# A nanobody against the glycerol-3-phosphate regulon repressor, substitution by substitution

Target, the glycerol-3-phosphate regulon repressor from Enterobacterales (possibly one domain of it): MIPVERHQQILALVAERGVVSIAELTERLAVSHMTIRRDLQKLEEQGGGDRGIRRGAGGGAAGD

Starting nanobody: QVQLVESGGGLVQAGGSLRLSCAASRRLSDFMAMAWFRQAPGKEREFVAKITLMYDGTTYGDSVKGRFTISRDKGKNTVYLQMDSLKPEDTAVYYCAASDYWTLYVGEKYFDYWGQGTQVTVSS

The predicted pose of the binder on its target:
């Protein structure tokens, strides 16, 4: 699985569930804990931080 | 049993600065994220800032960007909120929160543990 496909799967899980655990991701994606950590950091830098706060999954993404 | 205790609140004049502390009863590395929220009288609880503790990634609410800084102590189980250029509209009870899970989202429902809050009052 190439990194872009792995990132897409992580984003899909978060959109579906709201949250994810590292243990679940390492198990589902069959990669090391360190690989997941690097993935999550990159995804947060790209999608969530000061550059654009993501609302929650679903229509009730709170007026955070 | 997780306990979060906020401190450092108080009365400050507009334009001033204040630093809040959140002491955790657990190692910070045992959480995925910690955050600050605030609630002014008659308003909903509002996201202020989050730090993702695995890699110290930070996220800020639009109303505080550029004025507030979340950080953590390397040797203590403590997270800080440095608040600069304070405005009367920053007046609120500030809450520390923590989560066992990773998320890109900033709603209060994504946080598992909560402190009791500390009052910050900014006078004009």
């Amino acid at each position: 699985m190439i990194p872009v496909e792995r990132h897409q799967q992580i984003l899909a899980l978060v959109a579906e569930r709201g949250v994810v655990s590292i243990a679940e991701l390492t198990e589902r994606l069959a990669v090391s804990h360190m690989t997941i950590r690097r993935d999550l950091q990159k995804l947060e830098e790209q999608g969530g931080g000061d550059r654009g706060i993501r609302r929650g999954a679903g229509g009730g993404a709170a007026g955070d | 049993q997780v306990q979060l205790v906020e401190s450092g609140g108080g009365l400050v004049q507009a334009g001033g600065s204040l630093r809040l502390s959140c002491a955790a009863s657990r190692r910070l590395s045992d959480f995925m994220a910690m955050a600050w929220f605030r609630q002014a009288p008659g308003k909903e609880r509002e996201f202020v800032a989050k730090i993702t503790l695995m890699y110290d990634g930070t996220t800020y609410g639009d109303s505080v960007k550029g004025r507030f800084t979340i950080s953590r102590d390397k040797g203590k189980n403590t997270v800080y909120l440095q608040m600069d250029s304070l405005k009367p509209e920053d007046t609120a009870v500030y809450y520390c929160a923590a989560s066992d899970y990773w998320t890109l989202y900033v709603g209060e429902k994504y946080f598992d543990y909560w402190g009791q809050g500390t009052q910050v009052t900014v006078s004009s």

Both chains are numbered sequentially from their first residue, so the nanobody numbers follow no antibody scheme. All structures and binding effects described here are computed predictions; nothing was measured.

## The site

The repressor controls genes for glycerol-3-phosphate metabolism. The nanobody is modelled against a surface built from helices and loops. Val14, Ile22, Leu40 and Leu43 give it a greasy character, Arg37 and Glu44 add charge, and the loop at Gly18 to Ser21 offers exposed backbone.

In the starting model, CDR2 of the nanobody lies near Arg37, Leu40 and Glu44. Its Lys50 forms a salt bridge with target Glu44, and Thr52 and Tyr55 hydrogen-bond to the same residue. CDR3 covers the Gly18 loop: Trp102 sits among Val14, Val20, Leu40 and Leu43 and pairs backbone to backbone with Val20, while Tyr101, Thr103, Tyr105 and Tyr110 surround it. CDR1 contributes Met32, against Ile22.

Each mutant below carries one substitution and is compared with the template, the best design up to that point.

## p.Thr103Ser

Thr103, in CDR3, used its side chain to hydrogen-bond to the backbone of target Gly18 and also rested against Val19. Serine keeps the hydroxyl and drops a methyl group.

The substitution is predicted to boost binding, and this mutant became the template. Ser103 made the same hydrogen bond and the same contact with Val19, so the contacts do not explain the gain.

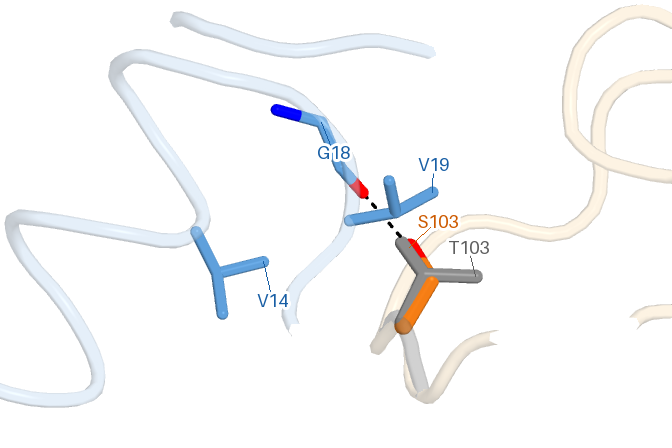
Close-up of p.Thr103Ser, with the old side chain in gray, the new one in orange and target residues Val14, Gly18 and Val19 in blue. Only one of the repeated predictions is pictured each time, with dashes for its possible hydrogen bonds; the description keeps to bonds found in a majority of the models.

## p.Ser103Ala

The next mutant removed the hydroxyl altogether. In the template, Ser103 hydrogen-bonded to the backbone of Gly18 and touched Val19.

Binding is predicted to diminish greatly, so the template stayed as it was. Ala103 kept only marginal contact with Gly18 and Val19, and the nanobody shifted on the target. Leu104 lost its contacts with Glu44 and Arg54, and Tyr105 came away from Val14. Alanine cannot replace the side-chain hydrogen bond, which probably contributed to the loss.

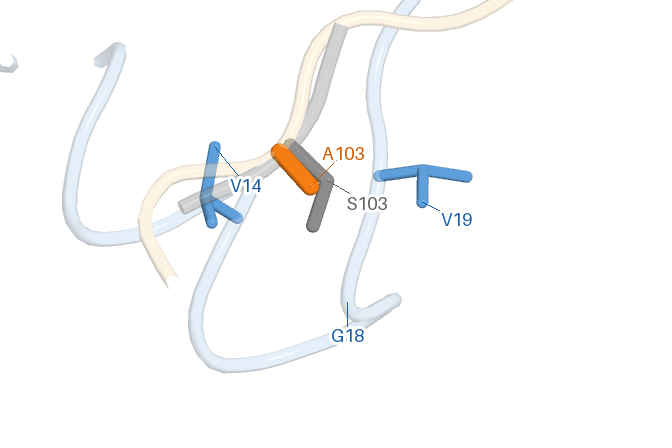
Close-up of p.Ser103Ala beside target residues Val14, Gly18 and Val19.

## p.Tyr101Ile

Tyr101 lay along the target loop, touching Val19, Val20 and Ser21. Isoleucine is also hydrophobic, but it is smaller and has no aromatic ring.

This substitution is predicted to diminish binding severely, and the template was retained. The model could not place the mutant on the target with any confidence, so its new contacts cannot be read. The likeliest reading is that this stretch of loop needs the broad surface of tyrosine.

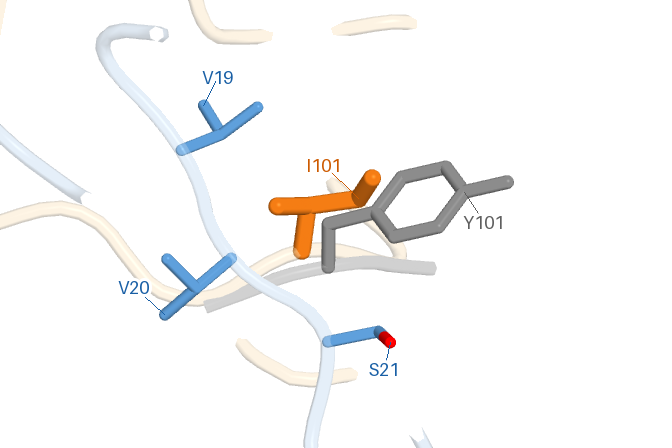
Close-up of p.Tyr101Ile beside target residues Val19, Val20 and Ser21.

## p.Met54Tyr

In CDR2, Met54 touched target residues Ile22 and Arg37, and its backbone hydrogen-bonded to Arg37. Tyrosine brings an aromatic ring and a hydroxyl to the same spot.

The exchange is predicted to boost binding, and the mutant became the new template, now carrying Tyr54 together with Ser103. Tyr54 kept the earlier contacts, reached Leu40 as well, and hydrogen-bonded through its side chain to the backbone of His33. These additions plausibly account for the gain: the ring covers more greasy surface, and the hydroxyl finds a polar partner.

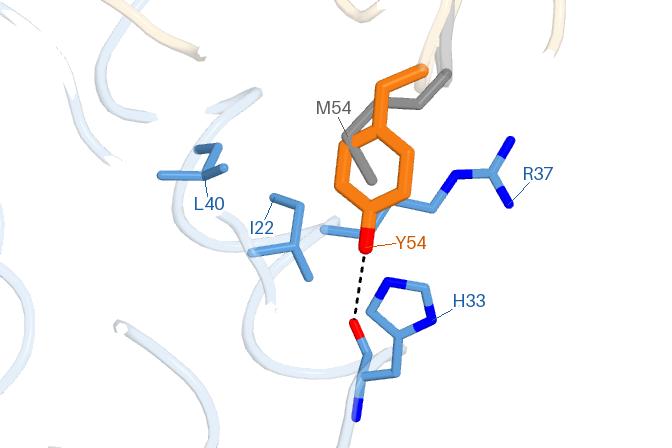
Close-up of p.Met54Tyr beside target residues Ile22, His33, Arg37 and Leu40.

## p.Tyr105Gln

Tyr105, in CDR3, was in contact with Val14, Ala15, Gly18 and Gly63 of the target. Glutamine is polar, flexible and lacks a ring.

The mutant is predicted to diminish binding, and the template did not change. Gln105 held no lasting contact with the target, and the nanobody shifted. A polar amide is probably a poor substitute for an aromatic ring beside Val14 and Ala15.

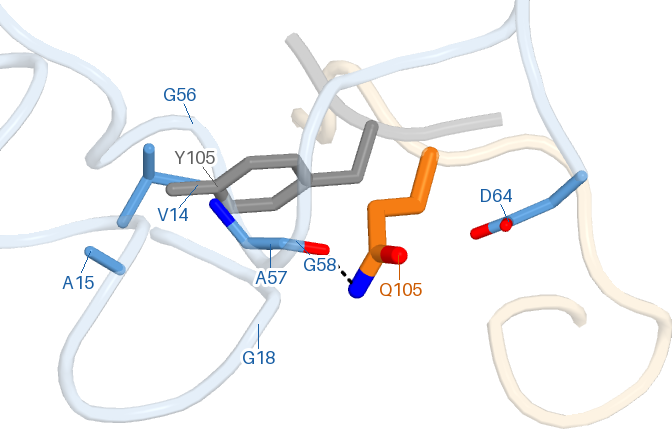
Close-up of p.Tyr105Gln beside target residues Val14, Ala15, Gly18, Gly56, Ala57, Gly58 and Asp64.

## p.Gly107His

Gly107, further along CDR3, had only a glancing contact with target Gly56. Histidine puts a sizeable ring where there had been no side chain.

Predicted binding was essentially unchanged, and the template was kept. His107 now lay against Gly58, with some shift of the nanobody as a whole. The added contact brought no predicted benefit, perhaps because glycine offers a side chain so little to hold.

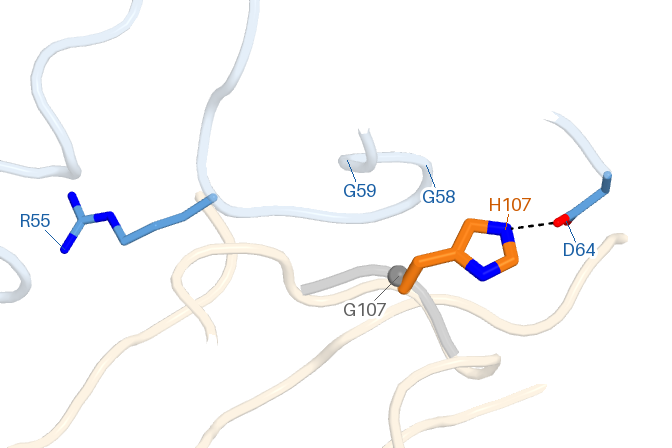
Close-up of p.Gly107His beside target residues Arg55, Gly58, Gly59 and Asp64.

## p.Tyr105Ile

This mutant returned to Tyr105, still touching Val14, Ala15, Gly18 and Gly63, and tried a branched hydrophobic side chain in place of the ring.

It is predicted to diminish binding by a large margin, so the template stood. Ile105 retained only a faint contact with Gly18. Elsewhere, Thr59 of the nanobody gained a hydrogen bond to Glu44, which evidently did not compensate. Hydrophobicity alone does not seem to be enough here; isoleucine is probably too small to span the same surface.

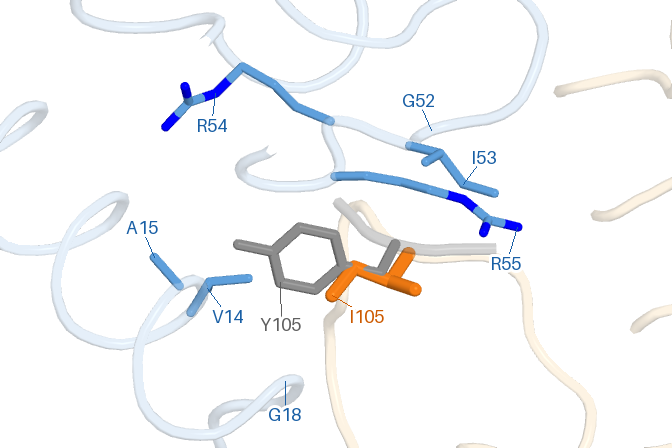
Close-up of p.Tyr105Ile beside target residues Val14, Ala15, Gly18, Gly52, Ile53, Arg54 and Arg55.

## p.Thr52Glu

Thr52, in CDR2, hydrogen-bonded to target Glu44. Glutamate is longer and negatively charged.

A large drop in binding is predicted, and the template was not replaced. Glu52 ended up close to Glu44, and the nanobody shifted. Thr59 picked up a hydrogen bond to Glu44, but the overall result was still poor. Repulsion between the two negative charges is the probable cause.

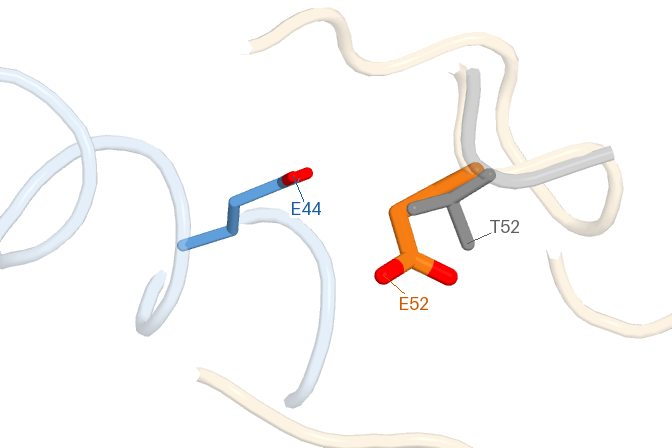
Close-up of p.Thr52Glu beside target residue Glu44.

## p.Gly57Pro

Gly57, also in CDR2, scarcely met the target, with just a slight contact at Glu44. Proline adds bulk and makes the backbone more rigid.

Binding is predicted to diminish greatly, and the template carried on unaltered. Pro57 did touch Glu44 more fully, Thr52 touched it too, and Trp102 gained a hydrogen bond to it. However, the nanobody shifted, and Tyr54 lost its contact with Leu40 and its hydrogen bonds to His33 and Arg37. Proline's rigidity may have disturbed the CDR2 loop that positions Tyr54.

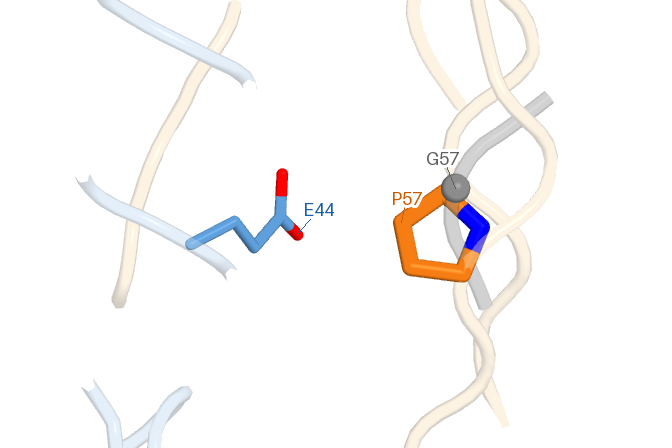
Close-up of p.Gly57Pro beside target residue Glu44.

## p.Tyr105Met

Tyr105, with its contacts to Val14, Ala15, Gly18 and Gly63, was next exchanged for methionine, a long, flexible and hydrophobic side chain.

The mutant is predicted to diminish binding, leaving the template in place. Met105 made only slight contact with Gly18, and the nanobody shifted. Length and greasiness did not preserve the contacts, which suggests that the aromatic ring itself is what suits this surface.

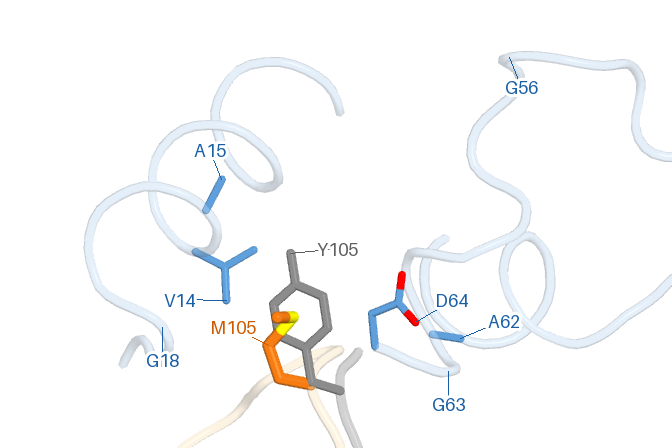
Close-up of p.Tyr105Met beside target residues Val14, Ala15, Gly18, Gly56, Ala62, Gly63 and Asp64.

## p.Tyr54Asp

Tyr54 now touched Ile22, Arg37 and Leu40, with a side-chain hydrogen bond to the backbone of His33 and a backbone hydrogen bond to Arg37. Aspartate offers that arginine an opposite charge.

Even so, the substitution is predicted to diminish binding, and the template held. Asp54 did form a salt bridge with Arg37 and kept the backbone hydrogen bond, but it lost Ile22, Leu40 and His33. The new charge pair probably could not repay the lost hydrophobic contact.

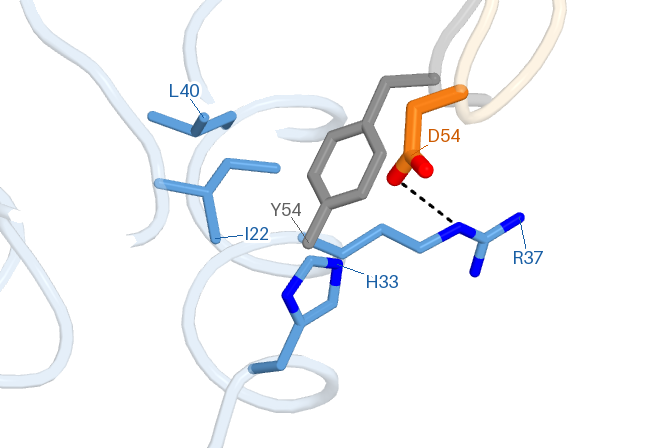
Close-up of p.Tyr54Asp beside target residues Ile22, His33, Arg37 and Leu40.

## p.Tyr55Leu

Neighbouring Tyr55 touched Arg37, Leu40, Gln41 and Glu44, and its side chain hydrogen-bonded both to Glu44 and to the backbone of Leu40. Leucine is hydrophobic but cannot hydrogen-bond through its side chain.

Binding is predicted to diminish, and the template was kept. Leu55 still touched all four residues, but both hydrogen bonds were gone. Thr52 and Trp102 gained contacts with Glu44, while Tyr54 lost His33 and Leu40. The missing hydroxyl is a likely part of the cost, though the changes at Tyr54 may contribute.

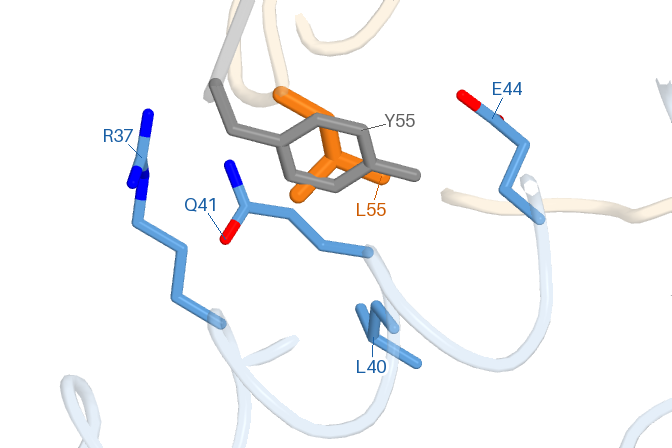
Close-up of p.Tyr55Leu beside target residues Arg37, Leu40, Gln41 and Glu44.

## p.Ser103Asn

Ser103 still hydrogen-bonded to the backbone of Gly18 and touched Val19. Asparagine remains polar but is bulkier.

The prediction is a large loss of binding, and the template was unaffected. Asn103 made only faint contacts with Glu44 and Gly60, and the nanobody shifted. Tyr101 lost Val20 and Ser21, and Trp102 lost its backbone pairing with Val20. Polarity alone evidently does not satisfy this position; the larger amide probably fits poorly.

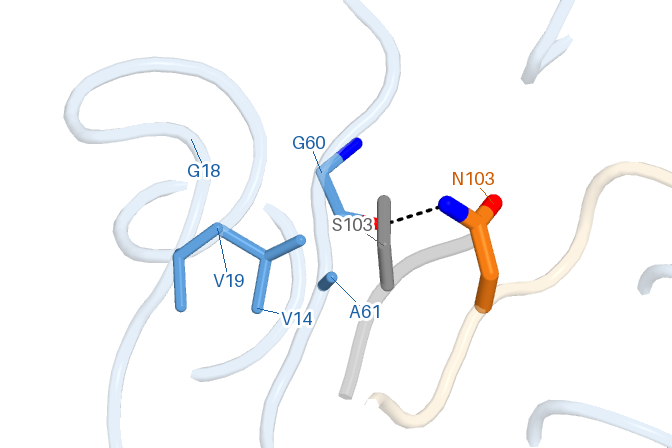
Close-up of p.Ser103Asn beside target residues Val14, Gly18, Val19, Gly60 and Ala61.

## p.Gly107Ala

Gly107, with its slight contact at Gly56, was given the smallest possible side chain, a single methyl group.

Predicted binding stayed about level, and the template remained. Ala107 had no stable contact with the target, and the nanobody shifted somewhat. Since so little contact existed here to begin with, a small effect is unsurprising.

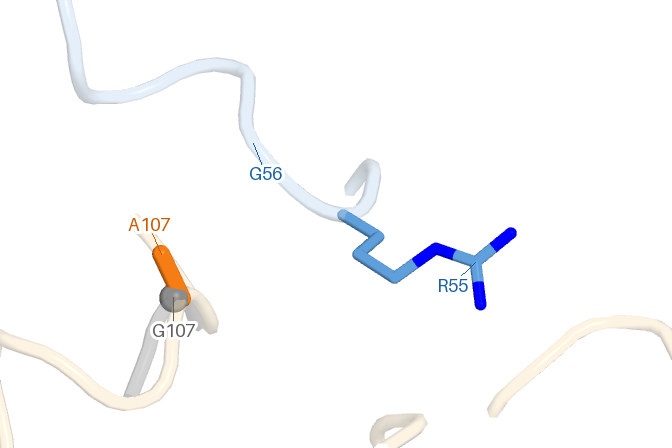
Close-up of p.Gly107Ala beside target residues Arg55 and Gly56.

## p.Leu104Tyr

Leu104, in CDR3, rested against target Glu44. Tyrosine is larger and aromatic, with a hydroxyl at its tip.

The mutant is predicted to diminish binding, and the template was not displaced. Tyr104 swapped Glu44 for Leu11, Gly47 and Arg54, and Thr59 gained a hydrogen bond to Glu44. In exchange, Trp102 lost Leu43 and Tyr105 lost Gly18. The bulkier ring probably gained its own contacts at its neighbours' expense.

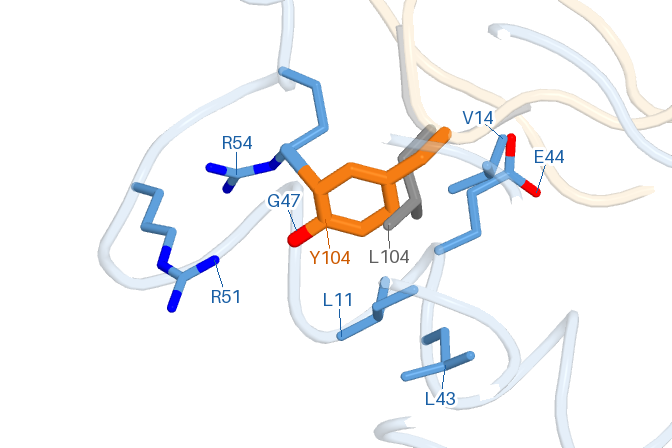
Close-up of p.Leu104Tyr beside target residues Leu11, Val14, Leu43, Glu44, Gly47, Arg51 and Arg54.

## p.Ser103Thr

This mutant restored the original threonine, now in the presence of Tyr54. Ser103 had its hydrogen bond to the Gly18 backbone and its contact with Val19.

Predicted binding was practically the same, and the template kept Ser103. Thr103 reproduced both interactions, while Tyr105 lost contact with Ala15. The shared hydroxyl probably explains why the two residues are so nearly interchangeable.

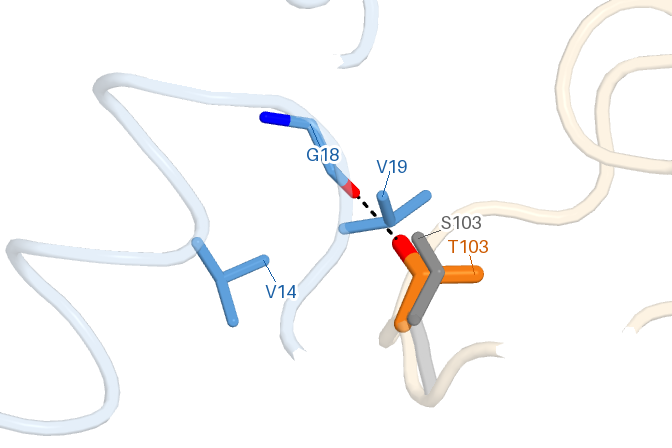
Close-up of p.Ser103Thr beside target residues Val14, Gly18 and Val19.

## p.Val106Thr

Val106, in CDR3, touched Ile53 of the target. Threonine has a similar shape but carries a hydroxyl.

No meaningful change in binding is predicted, and the template was retained. Thr106 lost steady contact with the target, and the nanobody shifted. The contact with Ile53 therefore seems to contribute little.

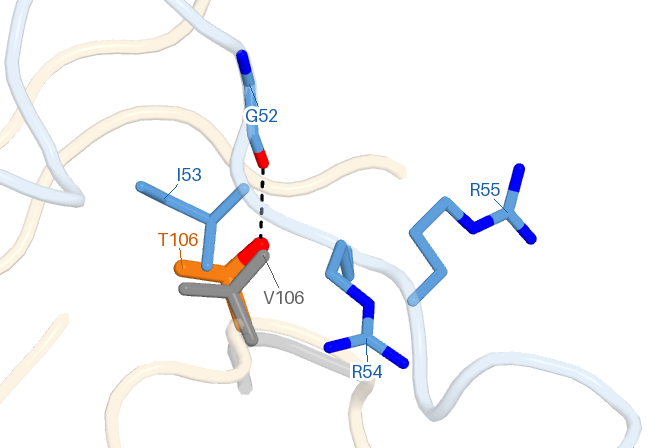
Close-up of p.Val106Thr beside target residues Gly52, Ile53, Arg54 and Arg55.

## p.Tyr110Arg

Tyr110, near the end of CDR3, lay against Gly18 and Val19. Arginine is long and positively charged.

It is predicted to diminish binding drastically, and the template stood unchanged. Arg110 still touched Gly18 but lost Val19, while Thr59 gained a hydrogen bond to Glu44. A charged side chain is probably a poor replacement for an aromatic one beside valine.

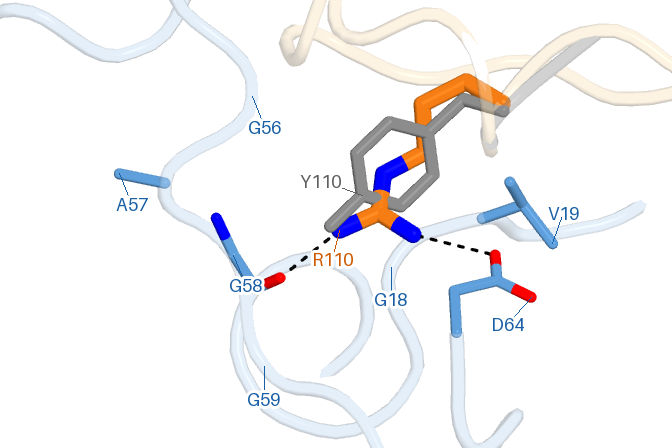
Close-up of p.Tyr110Arg beside target residues Gly18, Val19, Gly56, Ala57, Gly58, Gly59 and Asp64.

## The final design

The best design overall carries p.Thr103Ser and p.Met54Tyr, and its interface is modelled with confidence.

Final nanobody: QVQLVESGGGLVQAGGSLRLSCAASRRLSDFMAMAWFRQAPGKEREFVAKITLYYDGTTYGDSVKGRFTISRDKGKNTVYLQMDSLKPEDTAVYYCAASDYWSLYVGEKYFDYWGQGTQVTVSS

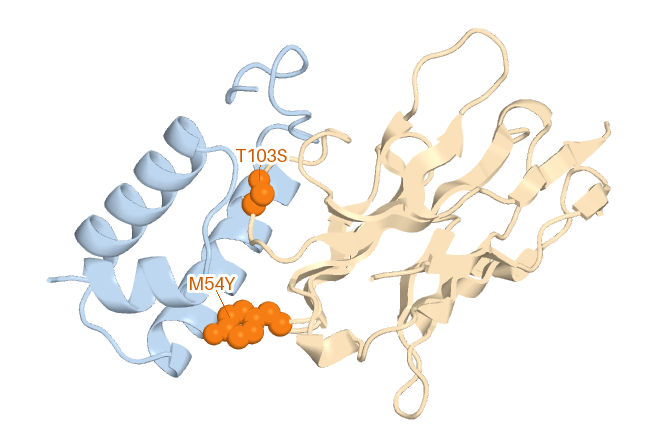
The whole final complex, with the target in pale blue, the nanobody in pale orange and the side chains that differ from the start as orange spheres.

## What this target wants from a binder

The predictions favor aromatic side chains over the greasy parts of the site. Tyrosine did best at position 54, ahead of methionine and aspartate, apparently by combining contact with Ile22, Arg37 and Leu40 with a hydrogen bond to the His33 backbone. At position 105, glutamine, isoleucine and methionine all fell short of tyrosine. Tyr101 and Tyr110 also look important, though each was tested with only one replacement.

Position 103 favors a small side chain with a hydroxyl facing the Gly18 backbone. Alanine and asparagine were both much worse. Serine was predicted to beat threonine in the starting design but only to match it once Tyr54 was present, so that preference is weak.

Near Glu44, the predictions favor hydrogen-bonding or positively charged groups: Tyr55 and Thr52 are worth keeping, a negative charge at 52 is best avoided, and Lys50 already supplies a salt bridge, though it was never varied. Gly57 should not become proline, and Leu104 was better left alone than enlarged to tyrosine. Positions 106 and 107 tolerated the few changes tried, so they offer freedom but no demonstrated gain. Across the site, a new contact helped only when the existing ones survived it.